Student: The target is a TNase-like domain-containing protein, with this sequence: MYKYKAKAGKIIDGDTIDVVVDVGFKITVSQRIRLAGINTPETFRRKKNSEEYKRGIAAKNYLKKRLAENKNEITLETAKDPDLYGRYLGTIIVKDSNISLNDELLKKGHATVYKK

The starting nanobody is: QVQLQESGGGLVQPGGSLRLSCAASGFTLSDYGMSWVRQAPGEGREWVSGILGGLGIIDYADSVKGRFTIARDNVKNTLYLLMDSLKSDDTAVYYCAKNKFSIGKSFYPVPDSWGQGTQVTVSS

The two are predicted to dock like this:
């Protein structure tokens, strides 16, 4: 498990964000991060008036709001290598919370538990 | 090796109460993060409540806060979920899940073991 300071960029959906990771030595790395252990409702190729789309947008908006409240500054915890699907999984921690944003999404009902 | 056995489910009327138990073997319960997770037919797996290893910090999903209580008995190596003021939308199979790790600020539900589940049905 590796810890980095990072800054959140584009919010892809409620469980996927782009980040710029500070790896030290004046080097930054851009990476797409999948929030570990959770699923949020799918918005891609969904009718915009569907309940699934609405819930997906709510999850995305919650994540966007929470990141903005923390100036998009995060601590990123991630594994060295991508998962079996080629995704870099991460736990996102913001300064104003005692739990990860992954956990906040679960607690607020925006996400469900990922069971492989 | 690691085993989790849920019990205590059943049929109950709205407003009723149930206590679920999760007997753990093959590991010390208090060393790990533990969660209750529920799944209704056709729905995703909803995290209900968790307790961190060590200090035993507890939290609840907003949907159950104030109605459900998680507890841990380290002598019996058993996790409990006390459910009060049950509603029809609490109807689900309830699972006990062992988190792989419980360090820092995360209830992070990357479970490495699940129980078989116990059915809770709330109907009038």
């Amino acid at each position: 498990m590796y810890k980095y300071k990072a800054k959140a960029g584009k919010i892809i959906d409620g469980d996927t964000i782009d980040v710029v990771v500070d790896v030290g030595f004046k080097i930054t790395v851009s990476q797409r991060i999948r929030l570990a252990g959770i699923n949020t409702p799918e918005t891609f190729r969904r009718k915009k008036n569907s309940e699934e789309y609405k819930r997906g947008i709510a999850a995305k908006n919650y994540l966007k709001k929470r990141l903005a409240e923390n100036k998009n500054e995060i601590t990123l915890e991630t594994a060295k290598d991508p998962d079996l699907y080629g995704r870099y999984l991460g736990t996102i921690i913001v300064k104003d919370s005692n739990i990860s944003l992954n956990d906040e999404l679960l607690k607020k009902g925006h996400a469900t538990v990922y069971k492989k | 090796q690691v085993q989790l056995q849920e019990s205590g489910g059943g049929l109950v009327q709205p407003g009723g109460s149930l206590r679920l138990s999760c007997a753990a073997s093959g590991f010390t319960l208090s060393d790990y993060g533990m969660s209750w997770v529920r799944q209704a037919p056709g729905e995703g797996r909803e995290w209900v409540s968790g307790i961190l290893g060590g200090l035993g910090i507890i939290d609840y999903a907003d949907s159950v806060k104030g109605r459900f209580t998680i507890a841990r008995d380290n002598v019996k190596n058993t996790l409990y979920l006390l459910m009060d003021s049950l509603k029809s939308d609490d109807t689900a199979v309830y699972y006990c899940a062992k988190n792989k790790f419980s360090i820092g600020k995360s209830f992070y539900p990357v479970p490495d073991s699940w129980g078989q589940g116990t059915q809770v049905t709330v109907s009038s």

Tutor: Every structure here is a computed model of the two proteins together, and every outcome is predicted rather than measured.

Student: Counting sequentially along each chain, the binder's Ser106 sits in the CDR3 loop and hydrogen-bonds to target Asp103. What does S106N do?

Tutor: It is predicted to bind worse than the start, which remains the running best. The variant has no reliable placement on the target, so its contacts are unknown. Asparagine can also hydrogen-bond, but may be too large here.

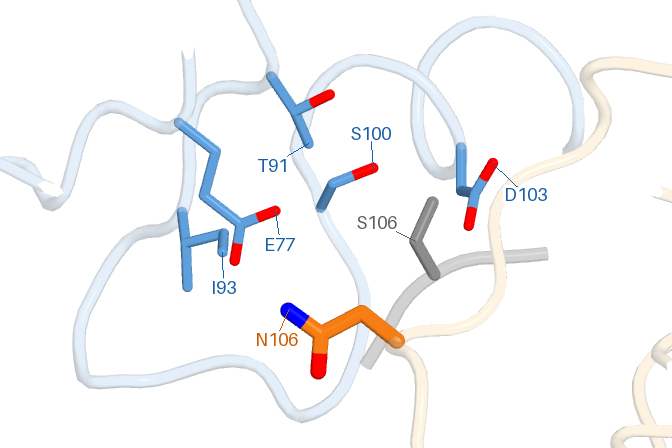
S106N is shown near target Glu77, Thr91 and Asp103, with the old side chain gray, the new one orange and target residues blue. In every panel, a dashed line is a polar contact in that particular model; the description keeps to bonds found in a majority of the models.

Student: What about S106E together with K105H, whose CDR3 lysine rests against target Asn98?

Tutor: The pair scores below the start, again without a dependable pose. Glutamate might be repelled by target Asp103, though either mutation could be responsible.

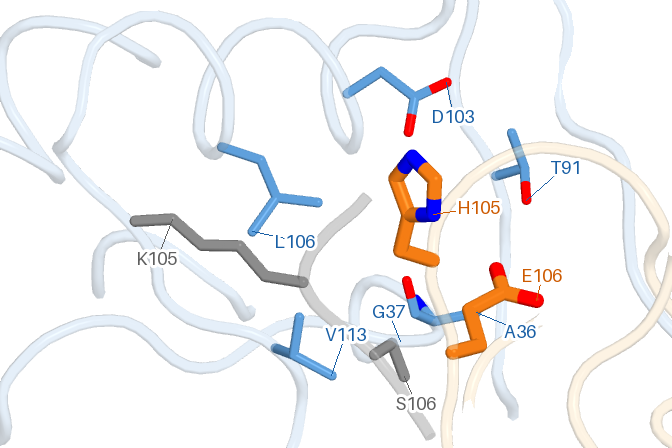
K105H and S106E appear near target Thr91, Asp103 and Leu106, with the old binder overlaid on the new pose.

Student: Asp59 in CDR2 forms a salt bridge with target Lys107. In CDR3, Pro109 lies against target Leu106 and Val113, while Pro111 has no steady contact. How do D59V, P109G and P111L fare together?

Tutor: Predicted binding is stronger, and this becomes the running best. Val59 still touches target Lys107, whose salt bridge passes to binder Asp62, and the like charge of binder Lys65 is no longer close. Gly109 and Leu111 only graze the target, and binder Ser106 loses its hydrogen bond. Removing the rigid prolines may let CDR3 settle differently, but no mutation is isolated.

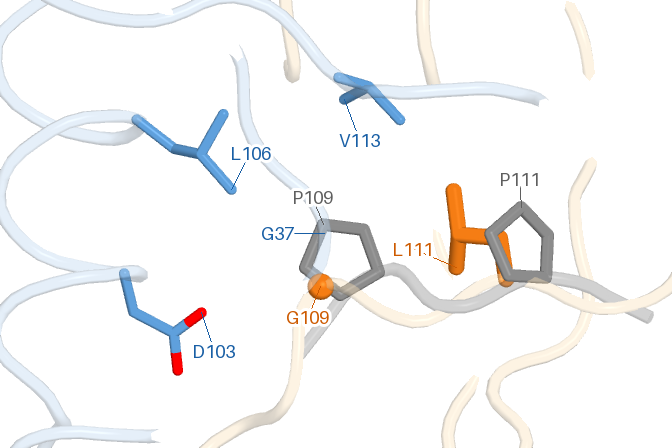
P109G and P111L are shown with target Gly37, Asp103, Leu106 and Val113.

Student: Val110 in CDR3 just brushes target Ala36 and Gly37. What happens with V110G?

Tutor: It comes out far behind the running best in the prediction, with no trustworthy pose. Such light contacts hardly explain that. Perhaps another glycine beside binder Gly109 leaves the loop too floppy.

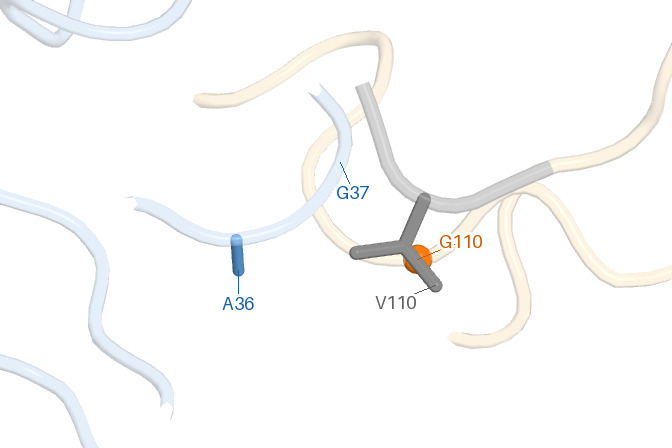
V110G is shown beside target Ala36 and Gly37.

Student: Binder Tyr108, also in CDR3, now hydrogen-bonds to target Glu77 and leans on Thr91, while binder Ser106 skims that area. What do S106L and Y108R give?

Tutor: Predicted binding is much weaker, and the complex is too uncertain to read. Leucine may crowd the serine's position, or arginine may substitute poorly for the aromatic ring.

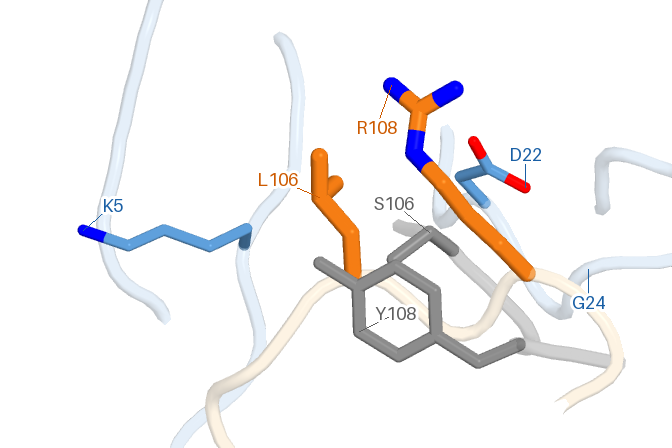
S106L and Y108R appear with target Lys5, Asp22 and Gly24, with the old binder superimposed on the new pose.

Student: And S106D with V110I, at positions that both touch the target only lightly?

Tutor: This variant is predicted to bind worse, and no clear arrangement emerges. Aspartate could bring negative charge near target Glu77 and Asp103, although isoleucine's share cannot be separated.

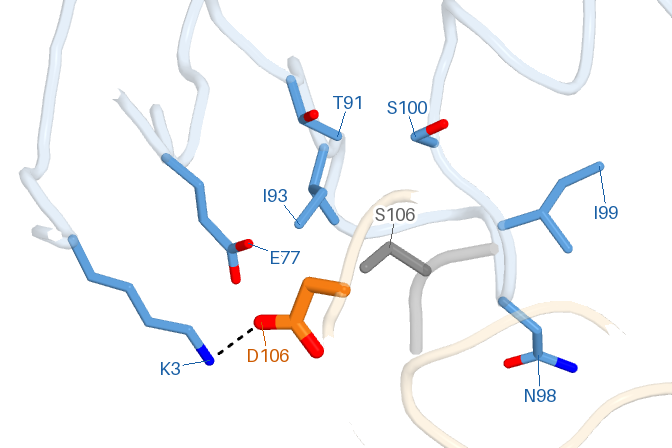
S106D is shown among target Glu77, Thr91, Asn98 and Ser100.

Student: Binder Lys105 now grazes target Asn98 and Ile99, and binder Val110 still brushes target Ala36. How about K105S with V110L?

Tutor: It scores far below the running best and cannot be placed with confidence. Losing lysine's long side chain may matter, but the faint original contacts offer little explanation.

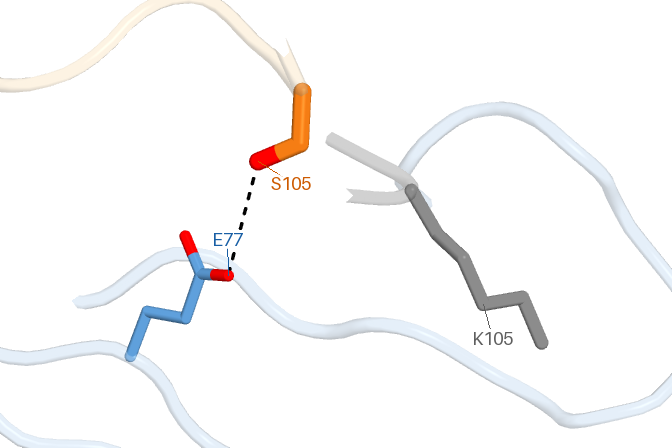
K105S appears near target Glu77, with the old binder overlaid on the new pose.

Student: Suppose K105S and V110L come with Y108L, replacing the tyrosine that meets target Glu77 and Thr91?

Tutor: That is also predicted to bind far worse, with its pose unresolved. Leucine lacks tyrosine's hydroxyl, but the other mutations fare badly without it, so its own effect is unclear.

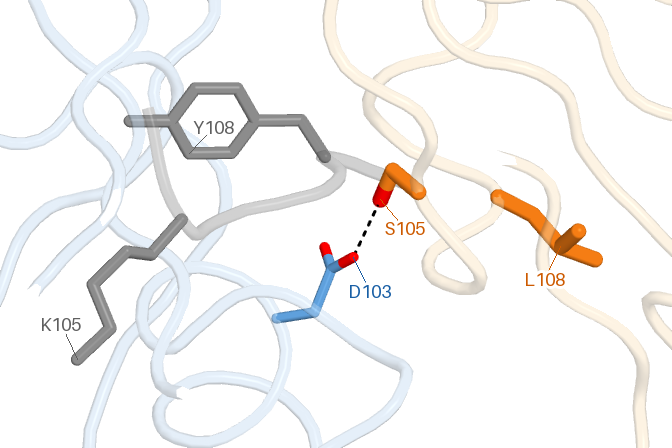
K105S and Y108L appear near target Asp103, with the old binder superimposed on the new pose.

Student: What if that tyrosine, with its hydrogen bond to target Glu77, changes alone, as Y108T?

Tutor: The variant comes out ahead in the prediction and becomes the running best. Thr108 hydrogen-bonds to target Asp103 through both backbone and side chain, and nestles against target Leu106. Threonine probably suits this spot because its hydroxyl sits near the backbone, letting both reach the same carboxylate, while its methyl group offers a nonpolar surface.

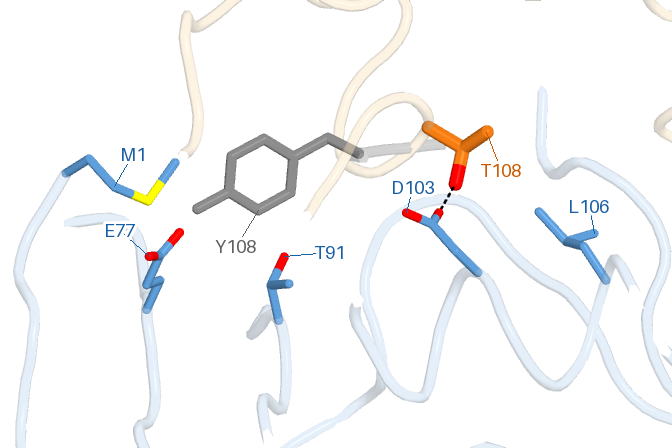
Y108T is shown with target Glu77, Thr91, Asp103 and Leu106.

Student: Binder Val59 now rests on target Ile99 and Lys107, and binder Val110 has no steady partner. What do V59D and V110L do?

Tutor: They are predicted to strengthen binding, and both are carried forward. Asp59, the starting residue, regains its salt bridge with target Lys107. Binder Asp62 gives up its own bridge to that lysine, and binder Trp47 loses contact with target Val113. Leu110 makes no steady contact, so the charge pairing is a plausible cause, though not an isolated one. Leucine at 110 is evidently acceptable in this setting.

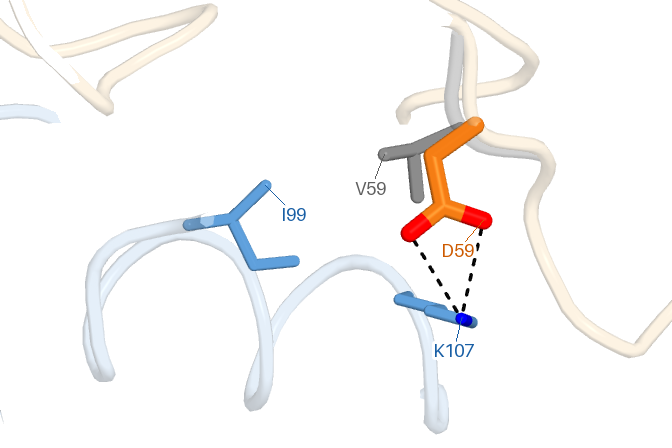
V59D is shown beside target Ile99 and Lys107.

Student: How about D59P, T108I and L110Y? The aspartate pairs with target Lys107, the threonine holds target Asp103 and Leu106, and the leucine has no regular contact.

Tutor: Predicted binding is far weaker, and the binder shifts. Pro59 has no steady contact, and Ile108 keeps the backbone hydrogen bond to target Asp103 but lacks the hydroxyl's. Binder Lys105 also loses a backbone bond to target Ser100. Tyr110 reaches target Ala36 and hydrogen-bonds to Thr91, but the lost polar contacts probably outweigh such gains.

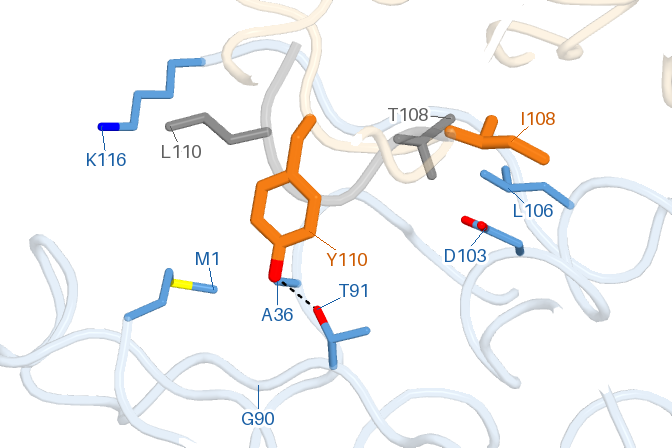
T108I and L110Y are shown with target Ala36, Thr91, Asp103 and Leu106.

Student: Phe107 in CDR3 lies against target Ile99 and Asp103, and its backbone bonds to that aspartate, as binder Thr108 does. What comes of F107T with T108L?

Tutor: The pair falls far behind in the prediction, leaving no credible pose. Removing both the aromatic ring and the hydroxyl at 108 may undo the fit around target Asp103.

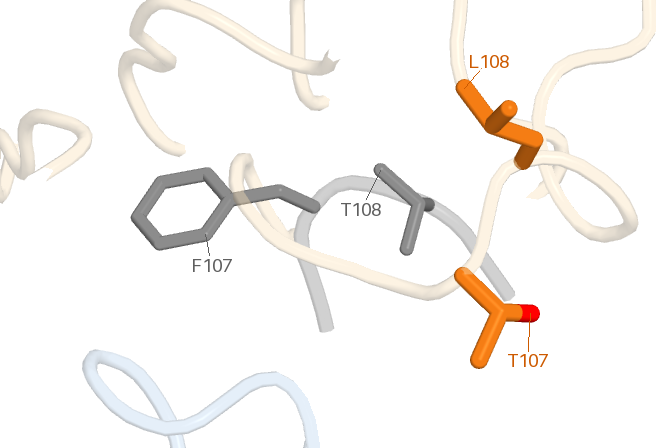
F107T and T108L are shown with the old binder overlaid on the new pose and no target residue near enough to draw.

Student: Binder Lys105 now lies along target Ile93, Asn98 and Ile99, with a backbone hydrogen bond to Ser100. What does K105P do?

Tutor: It is predicted to weaken binding greatly, and its placement is uncertain. Proline has no backbone NH to donate, restricts the loop's shape and lacks lysine's reach. Any of these could disrupt the fit.

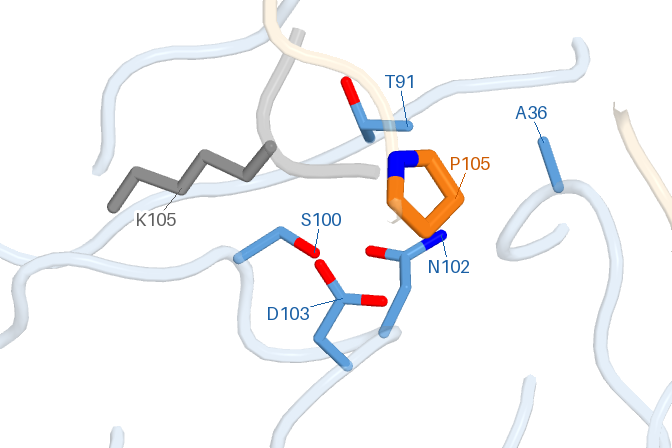
K105P appears with target Thr91, Ser100 and Asp103, with the old binder superimposed on the new pose.

Student: And K105P combined with S106T and T108L, where the serine grazes target Ser100 and the threonine bonds to target Asp103?

Tutor: This too scores far below the running best, without readable contacts. Proline alone is enough for a large drop, so it says little about the other mutations.

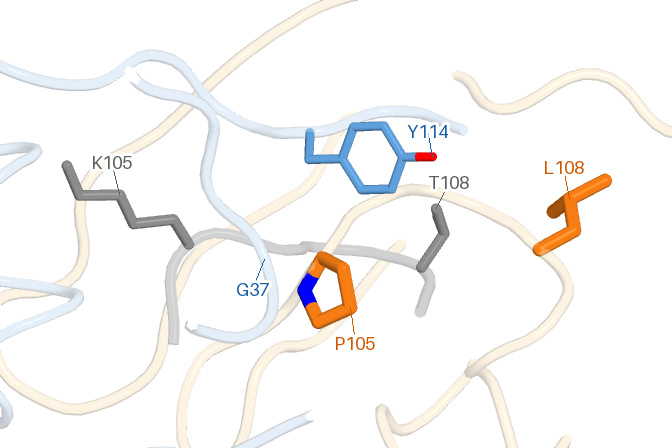
K105P and T108L appear with target Gly37 and Tyr114, with the old binder overlaid on the new pose.

Student: Ile57 in CDR2 has no steady contact, while binder Lys105 and Phe107 both meet target Ile99. What about I57H, K105Q and F107D?

Tutor: The variant is predicted to bind much worse, and no pose is convincing. F107D is a reasonable suspect, since it swaps a nonpolar ring for negative charge beside target Asp103, but the others may contribute.

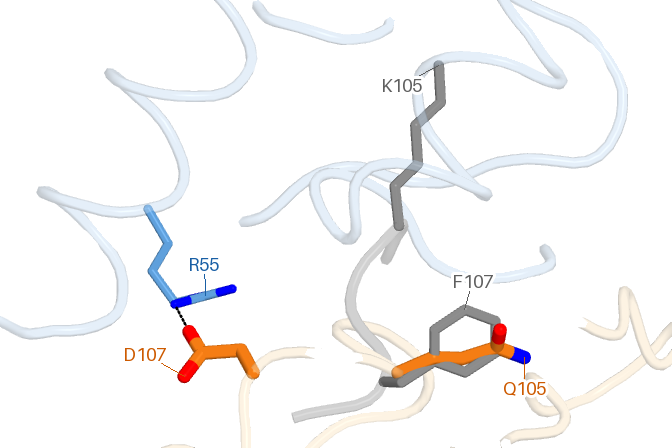
K105Q and F107D appear with target Arg55, with the old binder superimposed on the new pose.

Student: Leu52 in CDR2 also lacks a steady contact. How does L52E fare with T108K, at the threonine touching target Asp103 and Leu106?

Tutor: Predicted binding is much weaker, with no reliable geometry. Lysine might seem a natural partner for aspartate, but it may be too long for threonine's place. L52E's part is unknown.

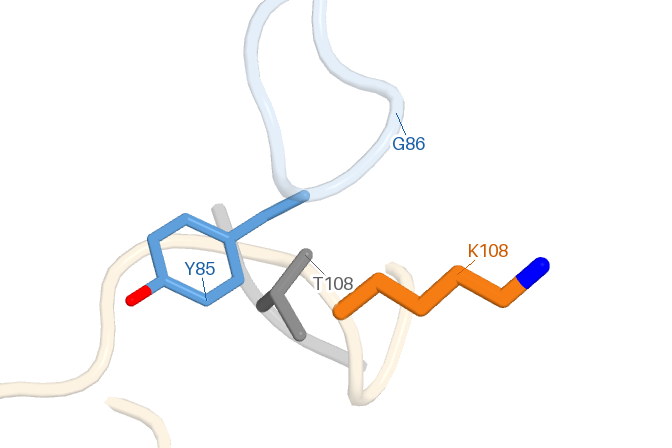
T108K appears with target Tyr85 and Gly86, with the old binder overlaid on the new pose.

Student: Phe101 in CDR3 touches target Met1, and binder Leu110 still has no steady partner. What do F101M and L110W give?

Tutor: They are predicted to bind better, making this the running best. Met101 keeps the contact with target Met1. Trp110 spreads across target Met1, Ala36, Ala79 and Leu89 and hydrogen-bonds to Thr91. Its broad ring and NH seem well matched to a nonpolar patch with a polar edge, though F101M may help too.

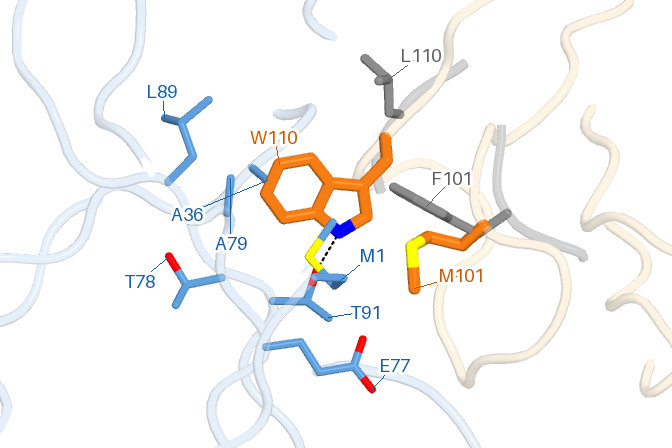
L110W and F101M are shown with target Met1, Ala36, Ala79, Leu89 and Thr91.

Student: In CDR3, Lys100 has no steady contact, Lys105 meets target Asn98, Ile99 and Ser100, and Ser106 brushes target Thr91. What about K100W, K105L and S106K?

Tutor: They come out far behind in the prediction. Lys106 forms a salt bridge with target Glu77 and presses on Thr91, but binder Trp110 loses its hydrogen bond to that threonine and its contact with target Ala79. Binder Leu105 retains only target Asn98, binder Phe107 stops packing against target Asp103, and Trp100 finds no steady partner. The new bridge may come at the expense of its neighbors' fit.

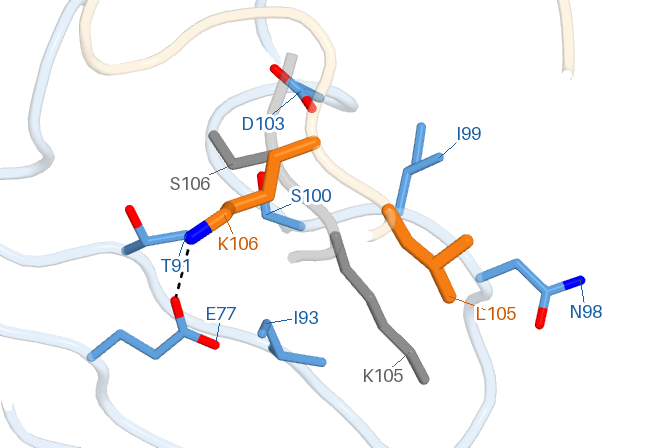
K105L and S106K are shown with target Glu77, Thr91, Asn98 and Ile99.

Student: Binder Gly109 lightly touches target Ala36, Gly37 and Thr91. What does G109Y do?

Tutor: It scores below the running best and is not kept. Tyr109 lies against target Met1 and Ala36. Despite some gains nearby, binder Thr108 loses its backbone bond to target Asp103, and binder Lys105 and Phe107 lose contact with target Asn98 and Ile99, respectively. Accommodating the ring probably distorts the loop.

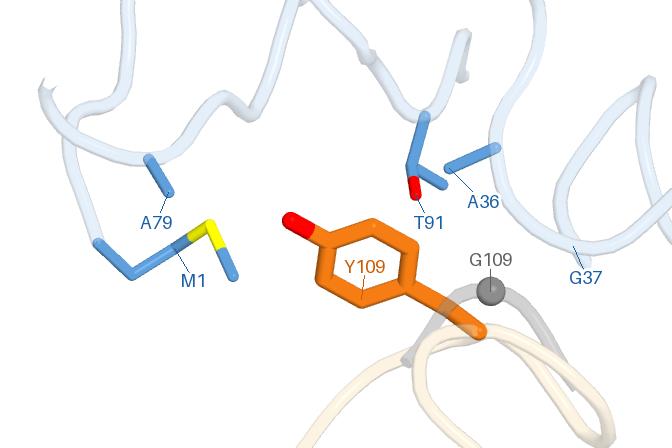
G109Y is shown with target Met1, Ala36, Gly37 and Thr91.

Student: Which design ranks highest overall?

Tutor: It is the variant that adds F101M and L110W: QVQLQESGGGLVQPGGSLRLSCAASGFTLSDYGMSWVRQAPGEGREWVSGILGGLGIIDYADSVKGRFTIARDNVKNTLYLLMDSLKSDDTAVYYCAKNKMSIGKSFTGWLDSWGQGTQVTVSS

It differs from the start by F101M, Y108T, P109G, V110W and P111L. It is predicted to bind far better than the start, with moderate confidence in the modelled interface.

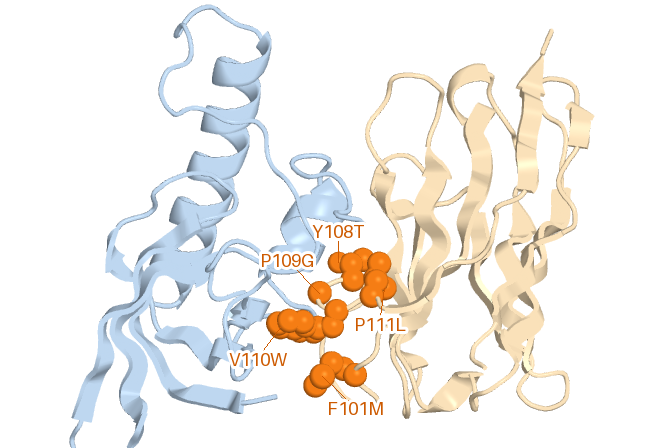
The whole final complex is shown with the target pale blue, the binder pale orange and side chains that differ from the start as orange spheres.

Student: So what does this target want from a binder?

Tutor: The predictions favor a CDR3 fitted around target Asp103, with a small hydroxyl-bearing threonine at binder position 108 and an aromatic phenylalanine at 107. They also favor lysine at 105, lying along target Asn98 and Ile99 with its backbone bonded to Ser100, and tryptophan at 110, covering the nonpolar patch beside target Thr91.

Outside that loop, the binder's acidic Asp59 and Asp62 pair with target Lys107 and Lys108. The framework contributes too, although no variant changes it. Its nonpolar Val37 and Trp114 meet target Val113, its Arg45 bonds to that valine backbone to backbone, and its Trp47 covers target Leu106 and Lys107.

The predictions argue against proline at binder position 105, tyrosine at 109 and glycine at 110. Every variant replacing binder Lys105, Ser106, Phe107 or Thr108 also falls behind, though most carry several mutations. A new contact seems worth having only when the rest of the loop keeps its fit.